Designing a nanobody against a Flavobacteriaceae roadblock/LC7 domain protein

The target is a roadblock/LC7 domain-containing protein from Flavobacteriaceae.

Target sequence: MHPLLQISMIDLNKLKEETGANIVVIADKDGKIIDSINTEYSKNLALMGQAAFSMCNNLLNDISSSSLDQLIARSADNYFIVNKIKSDNLVLIASDNLSRFGLVLKYMNSINNKY

Starting nanobody (numbered sequentially, like the target): QVQLQESGGGLVQPGGSLTLSCAASGYTSSIFATGWFRQAPGKENEGVAAILSRTGYATYADSVKGRFTISRDNAKDTVYLRMNSLKPEDTAIYYCASRVSGDAPSDEFDYWGQGTQVTVSS

Predicted complex (target, then binder):
């Protein structure tokens, strides 16, 4: 891993294809977009996703002294997943295709082993 | 194929400023990221700054944060490194490099320029 210029090299086209997600975003730890397919819409989701991740991380730390690796939020017709990868960057996807949720979750879990 | 040409190096006093340019030609639409690297005599090559083509997201080495700014002009296929508050420690050959598309975690860049010397001396 390059120590000073680690830029996420996640292929967002592949991520979107594998997940079927409507939105795919990579953000830094402060919620600034590193890369996204739909940049205009994704800025608000990156910031709000990072904020939600941070709040849930703080809650989990208070409960159990654990750090959060993954946040999942699901409604009747939509979900989003936020993964923290090794660089402390966040990978966020949002999708309205619940039939693929299990496969998407497996794929998102595998990302942390690569990045 | 991508070709890269650096320019803008030179001699400057401590506290001075320089702007380096990296002009790209060839299949420039394939460029995923462009970075600046430097190598001082007797030292390892180190990354200085990098910028993503799609979003303009920039990252910097800790030693240059707040002093250096990387930017791009997509209309000219040119990436710039504005270097302010230069120190003798910044003396090095500066190389521009590009990474074309890929999904592998790697610090390797695919195409490299020839380098331009920056010397910061009293």
């Amino acid at each position: 891993m390059h120590p000073l210029l680690q830029i996420s090299m996640i292929d967002l086209n592949k991520l979107k294809e594998e997940t079927g997600a409507n939105i795919v975003v990579i953000a830094d730890k402060d919620g600034k977009i590193i890369d996204s397919i739909n940049t205009e819409y994704s800025k608000n989701l990156a910031l709000m996703g990072q904020a939600a991740f941070s709040m849930c991380n703080n809650l989990l730390n208070d409960i159990s002294s654990s750090s959060l690796d993954q946040l999942i939020a699901r409604s009747a017709d939509n979900y989003f997943i936020v993964n923290k990868i090794k660089s402390d960057n966040l990978v966020l996807i949002a999708s309205d295709n619940l039939s693929r949720f299990g496969l998407v979750l497996k794929y998102m879990n595998s990302i942390n082993n690569k990045y | 194929q991508v070709q890269l040409q650096e320019s803008g190096g030179g001699l400057v006093q401590p506290g001075g400023s320089l702007t380096l340019s990296c002009a790209a030609s060839g299949y420039t639409s394939s460029i995923f990221a462009t970075g600046w690297f430097r190598q001082a005599p007797g030292k390892e090559n180190e990354g200085v700054a990098a910028i993503l083509s799609r979003t303009g997201y920039a990252t910097y080495a800790d030693s240059v944060k707040g002093r250096f700014t990387i930017s791009r002009d997509n209309a000219k296929d040119t990436v710039y490194l504005r270097m302010n508050s230069l120190k003798p420690e910044d003396t090095a050959i500066y190389y521009c490099a590009s990474r074309v598309s890929g999904d592998a975690p790697s610090d390797e860049f695919d195409y490299w320029g020839q380098g331009t010397q920056v010397t910061v001396s009293s």

Every structure and effect reported here is computed by a structure prediction model, and none is measured.

The first candidate carries R54S in CDR2 and P105F in CDR3, and is predicted to grip the target just as tightly as the starting design. S54 replaces a salt bridge to target D35 with a hydrogen bond. Proline 105 touches only target Y115, whereas phenylalanine also reaches L15, Y107, I111 and K114. The pose shifts, and binder Y57 loses its hydrogen bond to target D28. Gains and losses may cancel, and the starting design remains the reference.

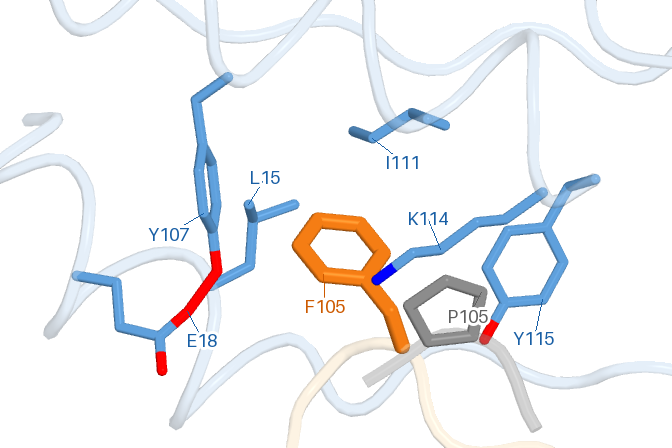
P105F near target L15, Y107, I111, K114 and Y115, with the old binder laid onto the new pose (old side chain gray, new one orange, target residues blue). Throughout, dashed lines are the polar contacts of just the one model drawn; a bond that most other predictions lack is treated as absent in the text.

The T59N variant, in CDR2, shows essentially unchanged predicted binding. Threonine rests against target I7, but the more polar asparagine yields no reliable pose, so its contacts are unknown. The reference stays.

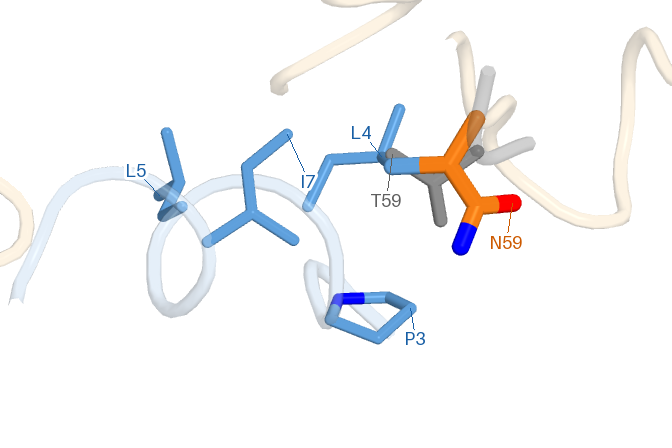
T59N beside target P3, L4, L5 and I7.

The Y57L variant's affinity is estimated to be lower than the reference's. This CDR2 tyrosine lies against target K32 and I34 and hydrogen-bonds to D28. The variant cannot be placed with confidence, but leucine lacks both the flat ring and the hydroxyl, which may explain the drop.

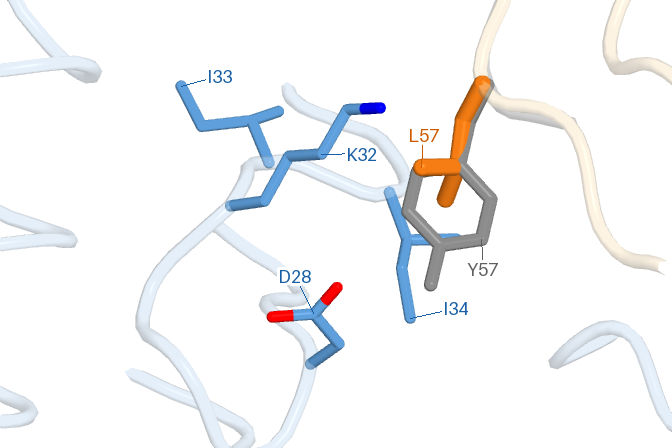
Y57L laid onto the earlier pose, near target D28, K32, I33 and I34.

As for R54Y, the binder is predicted to end up binding worse. The arginine forms a salt bridge with D35 on a target strand, which uncharged tyrosine cannot do. Lost charge is a plausible cause, though the new pose is uncertain and serine was tolerated here alongside P105F.

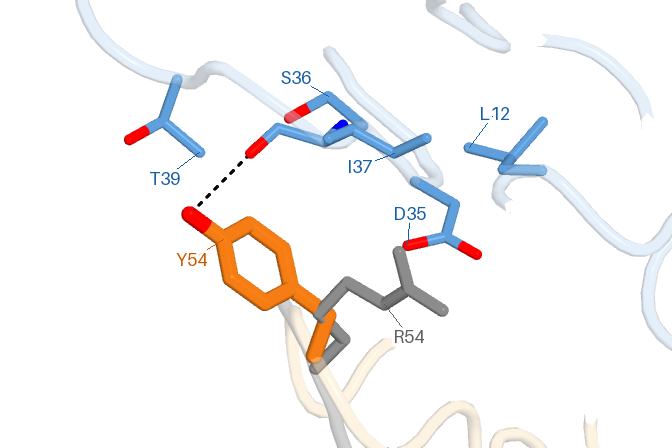
R54Y near target L12, D35, S36, I37 and T39.

Combining T59N with P105I enhances predicted affinity. The pose shifts: N59 leaves target I7 to lie against L4 and hydrogen-bond to its backbone, while I105 meets target I111 in place of Y115, a natural hydrophobic pairing. Binder F32 and A33 also pick up contacts at target I10, D11 and S8, although the Y57 bond to target D28 goes. T59N alone was neutral, so the gain seems to need P105I, by itself or in cooperation. Both mutations enter the reference.

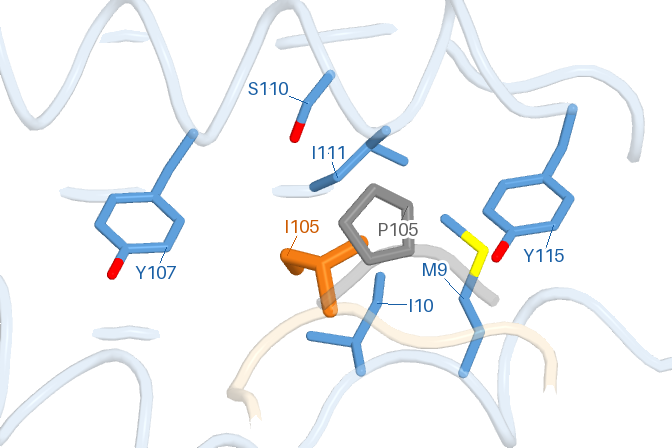
P105I near target M9, I10, Y107, S110, I111 and Y115, with the old binder laid onto the new pose.

For R99L in CDR3, the predicted call is binding much weakened relative to the reference. R99 hydrogen-bonds to the backbone of target S8. A leucine side chain has no donor to offer, and no dependable pose emerges.

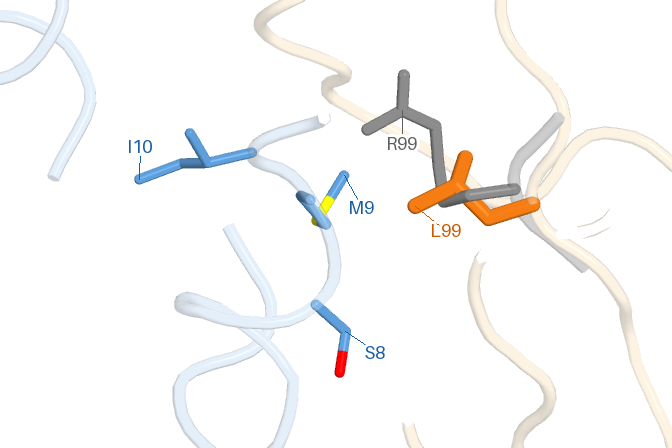
R99L beside target S8, M9 and I10.

The R99S form is expected to grip the target far less tightly, again without a clear pose. Serine can donate a hydrogen bond but is much shorter than arginine. Taken with leucine, this suggests that reaching the target backbone takes both length and a polar tip.

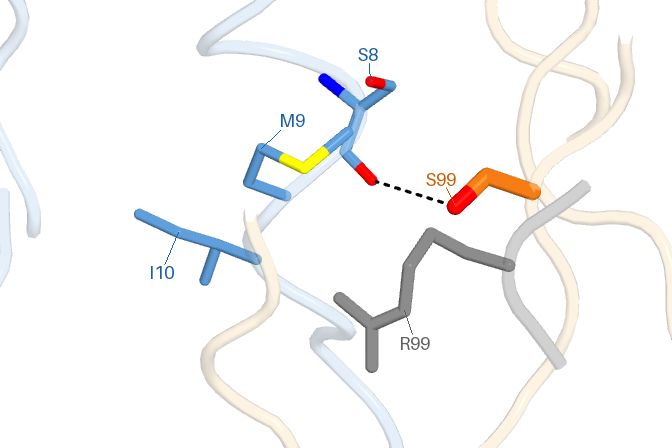
R99S beside target S8, M9 and I10.

The F32L variant, in CDR1, shows better predicted binding. Phenylalanine contacts target I10 and D11, while leucine keeps only D11, and binder R54 regains its packing against target D35. The smaller side chain may let the neighboring loops settle more comfortably. F32L joins the reference.

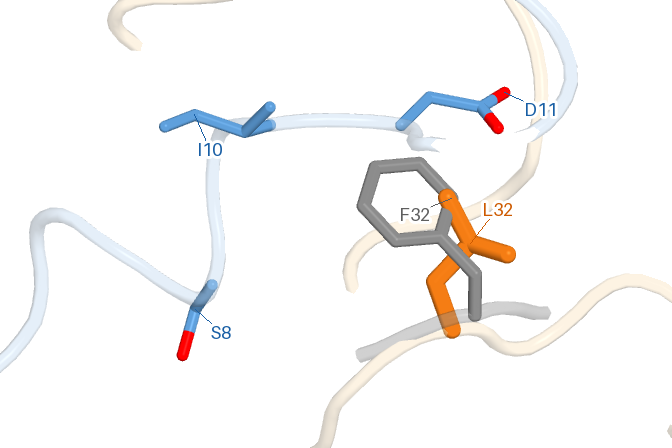
F32L near target S8, I10 and D11.

With Y57G, affinity is estimated to fall below the reference's. The tyrosine now covers target I7 and I34, which glycine hardly reaches, and binder N59 moves from target L4 to I7. Since leucine also fared worse, this hydrophobic surface seems to suit a broad ring.

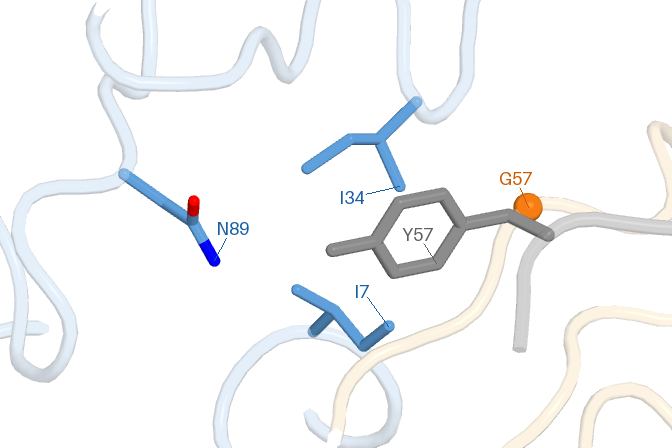
Y57G near target I7, I34 and N89.

As for S101Y in CDR3, the binder is modelled as binding worse. Serine only grazes target D11, whereas tyrosine lies against D11 and N13, and binder G102 gains a backbone hydrogen bond to D11. These added contacts do not explain the decline.

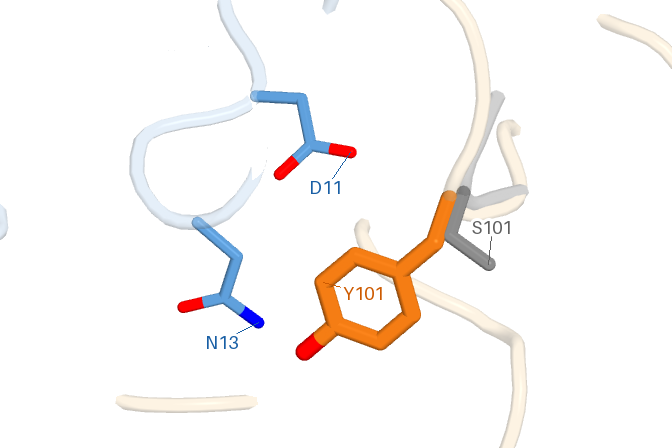
S101Y beside target D11 and N13.

The L32F and I105T pair sharply reduces predicted affinity and leaves the pose unresolved. L32F undoes the earlier gain next to target D11, while threonine puts a smaller, polar group where isoleucine meets target I111, K114 and Y115. An earlier reference docked with F32 and differs from this candidate only at 105, so threonine probably contributes to the loss.

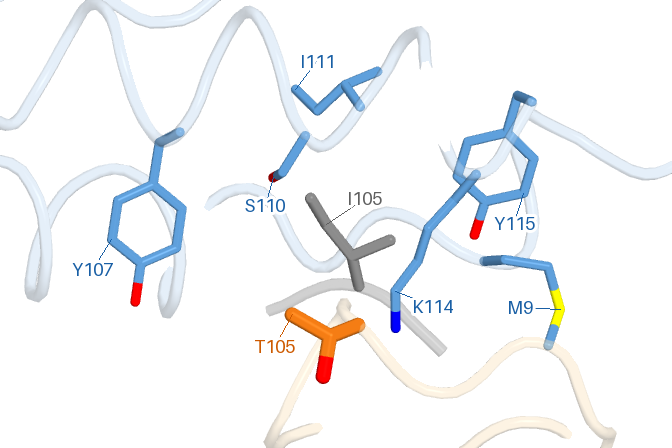
I105T laid onto the earlier pose, near target M9, Y107, S110, I111, K114 and Y115.

For R54T with A104L, the prediction is weakened binding. T54 trades the salt bridge to target D35 for a hydrogen bond. In CDR3, L104 keeps alanine's backbone bond to target D11 and its contacts with K14 and L15, and adds Y107. Either lost charge or extra bulk could be responsible, and this candidate cannot separate them.

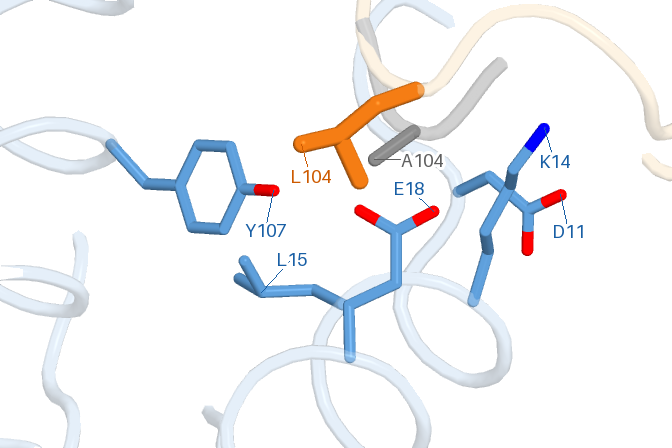
A104L near target D11, K14, L15, E18 and Y107.

The A50K form is predicted to hold the target much less tightly. This CDR2 alanine sits just within reach of target L4 and S8. No trustworthy pose results, but a long, charged lysine could crowd that helix or become buried without a partner.

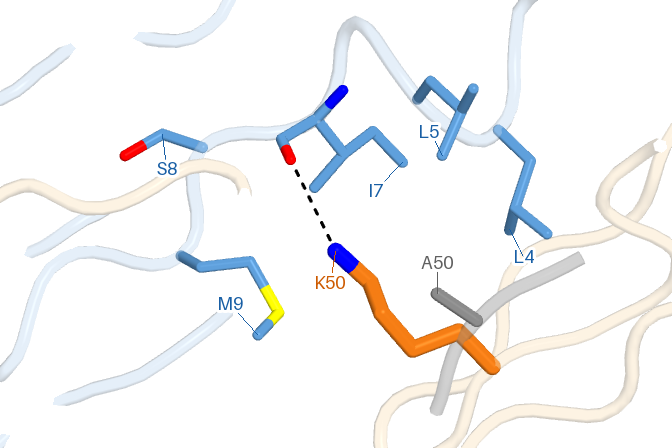
A50K facing target L4, L5, I7, S8 and M9.

The I105Y variant shows poorer predicted binding. Tyrosine keeps isoleucine's contacts with target I111, K114 and Y115 and adds Y107, but binder L52 loses target I7. A large ring may nudge the binder enough to cost it contact elsewhere, which would also fit the shifted pose and lack of net gain in the P105F candidate.

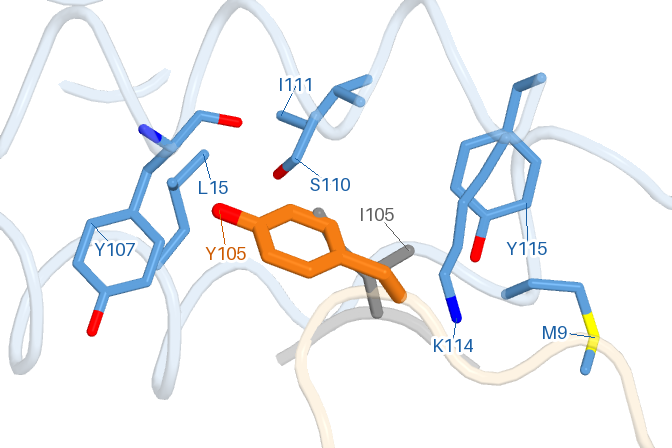
I105Y near target M9, L15, Y107, S110, I111, K114 and Y115.

With L32R and L52P together, estimated affinity is far below the reference's. L32 contacts target D11, and L52 in CDR2 lies against target I7, S8 and D35. Arginine might in principle pair with D11, while proline shortens the side chain and constrains the backbone. The pose is indeterminate, and neither mutation can be singled out.

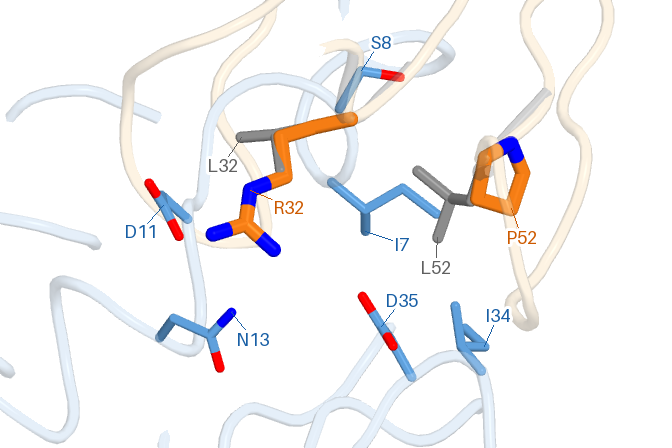
L52P and L32R laid onto the earlier pose, near target I7, S8, D11, N13, I34 and D35.

As for I105K, the binder is expected to bind worse. Lysine finds no stable contact where isoleucine meets target I111, K114 and Y115. Binder A104 also loses its backbone bond to target D11 and its hold on K14 and L15. A positive charge probably sits poorly on a largely hydrophobic patch bordered by lysines.

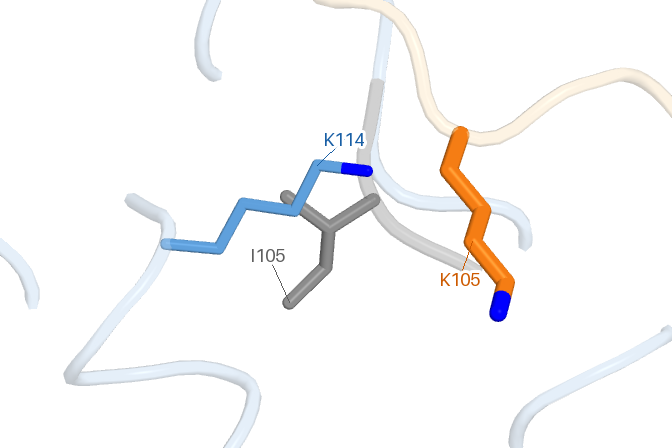
I105K near target K114, with the old binder laid onto the new pose.

The CDR3 pair S106D and E108R greatly reduces predicted affinity. The backbone of S106 hydrogen-bonds to target M9 and Y115, but D106 only brushes M9. R108 loses the glutamate's faint contact with M9, and binder A104 no longer bonds to target D11. The loop's backbone pairing seems to come undone, though either mutation could be the cause.

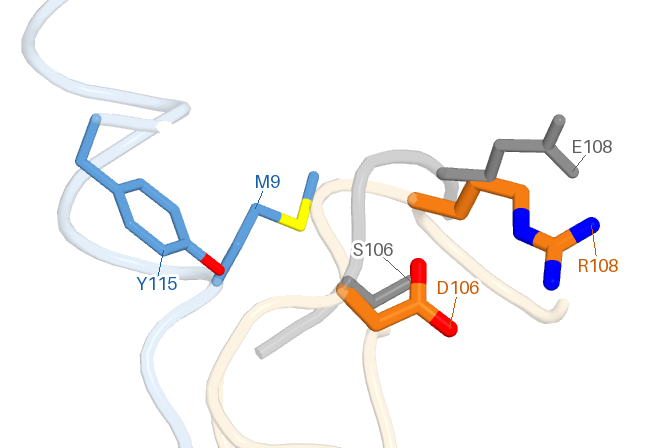
S106D and E108R near target M9 and Y115.

For S106G, the computed call is improved binding. Glycine retains the backbone bonds to target M9 and Y115, which need no side chain. Binder A104 now reaches target Y107, and binder I105 reaches target I10, suggesting that the trimmed loop nestles closer. S106G is carried into the reference.

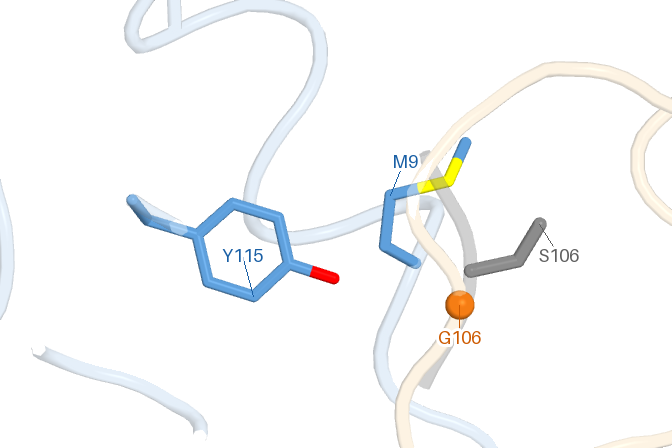
S106G beside target M9 and Y115.

The A104F form is predicted to grip the target less tightly. Phenylalanine preserves the backbone bond to target D11 and the contacts with K14, L15 and Y107, and adds I111. The contacts alone do not account for the loss, though the A104L candidate also did worse, hinting that bulk is unhelpful here.

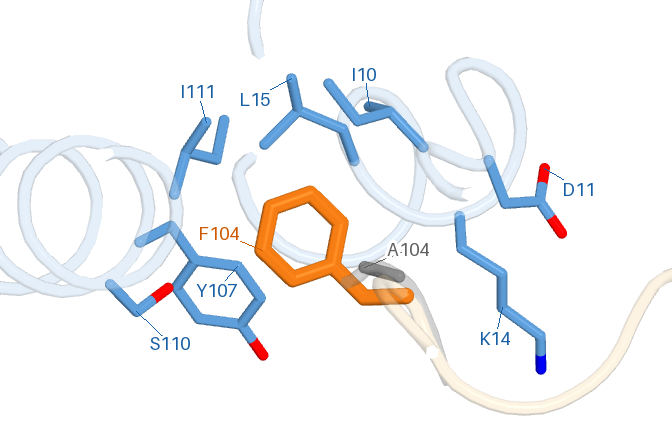
A104F near target I10, D11, K14, L15, Y107, S110 and I111.

The best design overall carries F32L, T59N, P105I and S106G. It has a confidently modelled interface and is predicted to bind far better than the starting nanobody.

Final sequence: QVQLQESGGGLVQPGGSLTLSCAASGYTSSILATGWFRQAPGKENEGVAAILSRTGYANYADSVKGRFTISRDNAKDTVYLRMNSLKPEDTAIYYCASRVSGDAIGDEFDYWGQGTQVTVSS

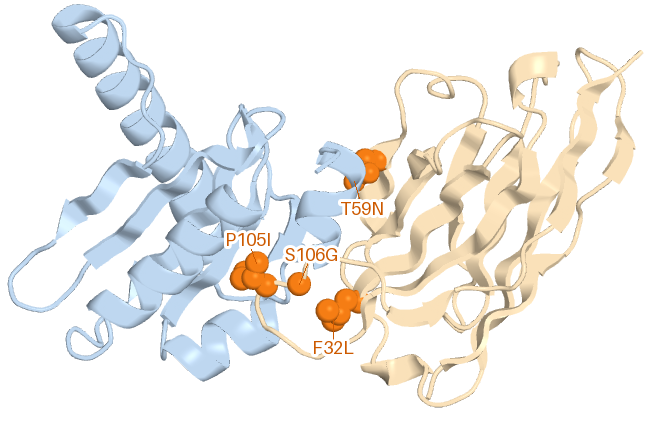
The final complex, with the target pale blue, the binder pale orange and the changed side chains as orange spheres.

The predictions favor a CDR3 that pairs closely with the target backbone. Binder A104 and G106 bond backbone to backbone with target D11 and M9, and small residues seem to suit both positions. Between them, 105 does best with a medium, branched hydrophobe against target I10 and I111. Position 99 favors arginine, long and polar enough to reach the backbone around target S8 and M9.

In CDR2, the predictions favor R54 opposite target D35 and an aromatic Y57 over I34, with L52 against I7 and N59 against L4. In CDR1, leucine beats phenylalanine next to target D11. Binder F37 and F109 cover target L5, and T55 bonds to the backbone of target I34, though none of these was varied.

The changes to avoid, by these predictions, are lysine at binder positions 50 or 105, threonine at 105, shorter side chains at 57 or 99, and added bulk at 101, 104 or 105. Larger residues at those last positions touch more of the target without improving predicted binding.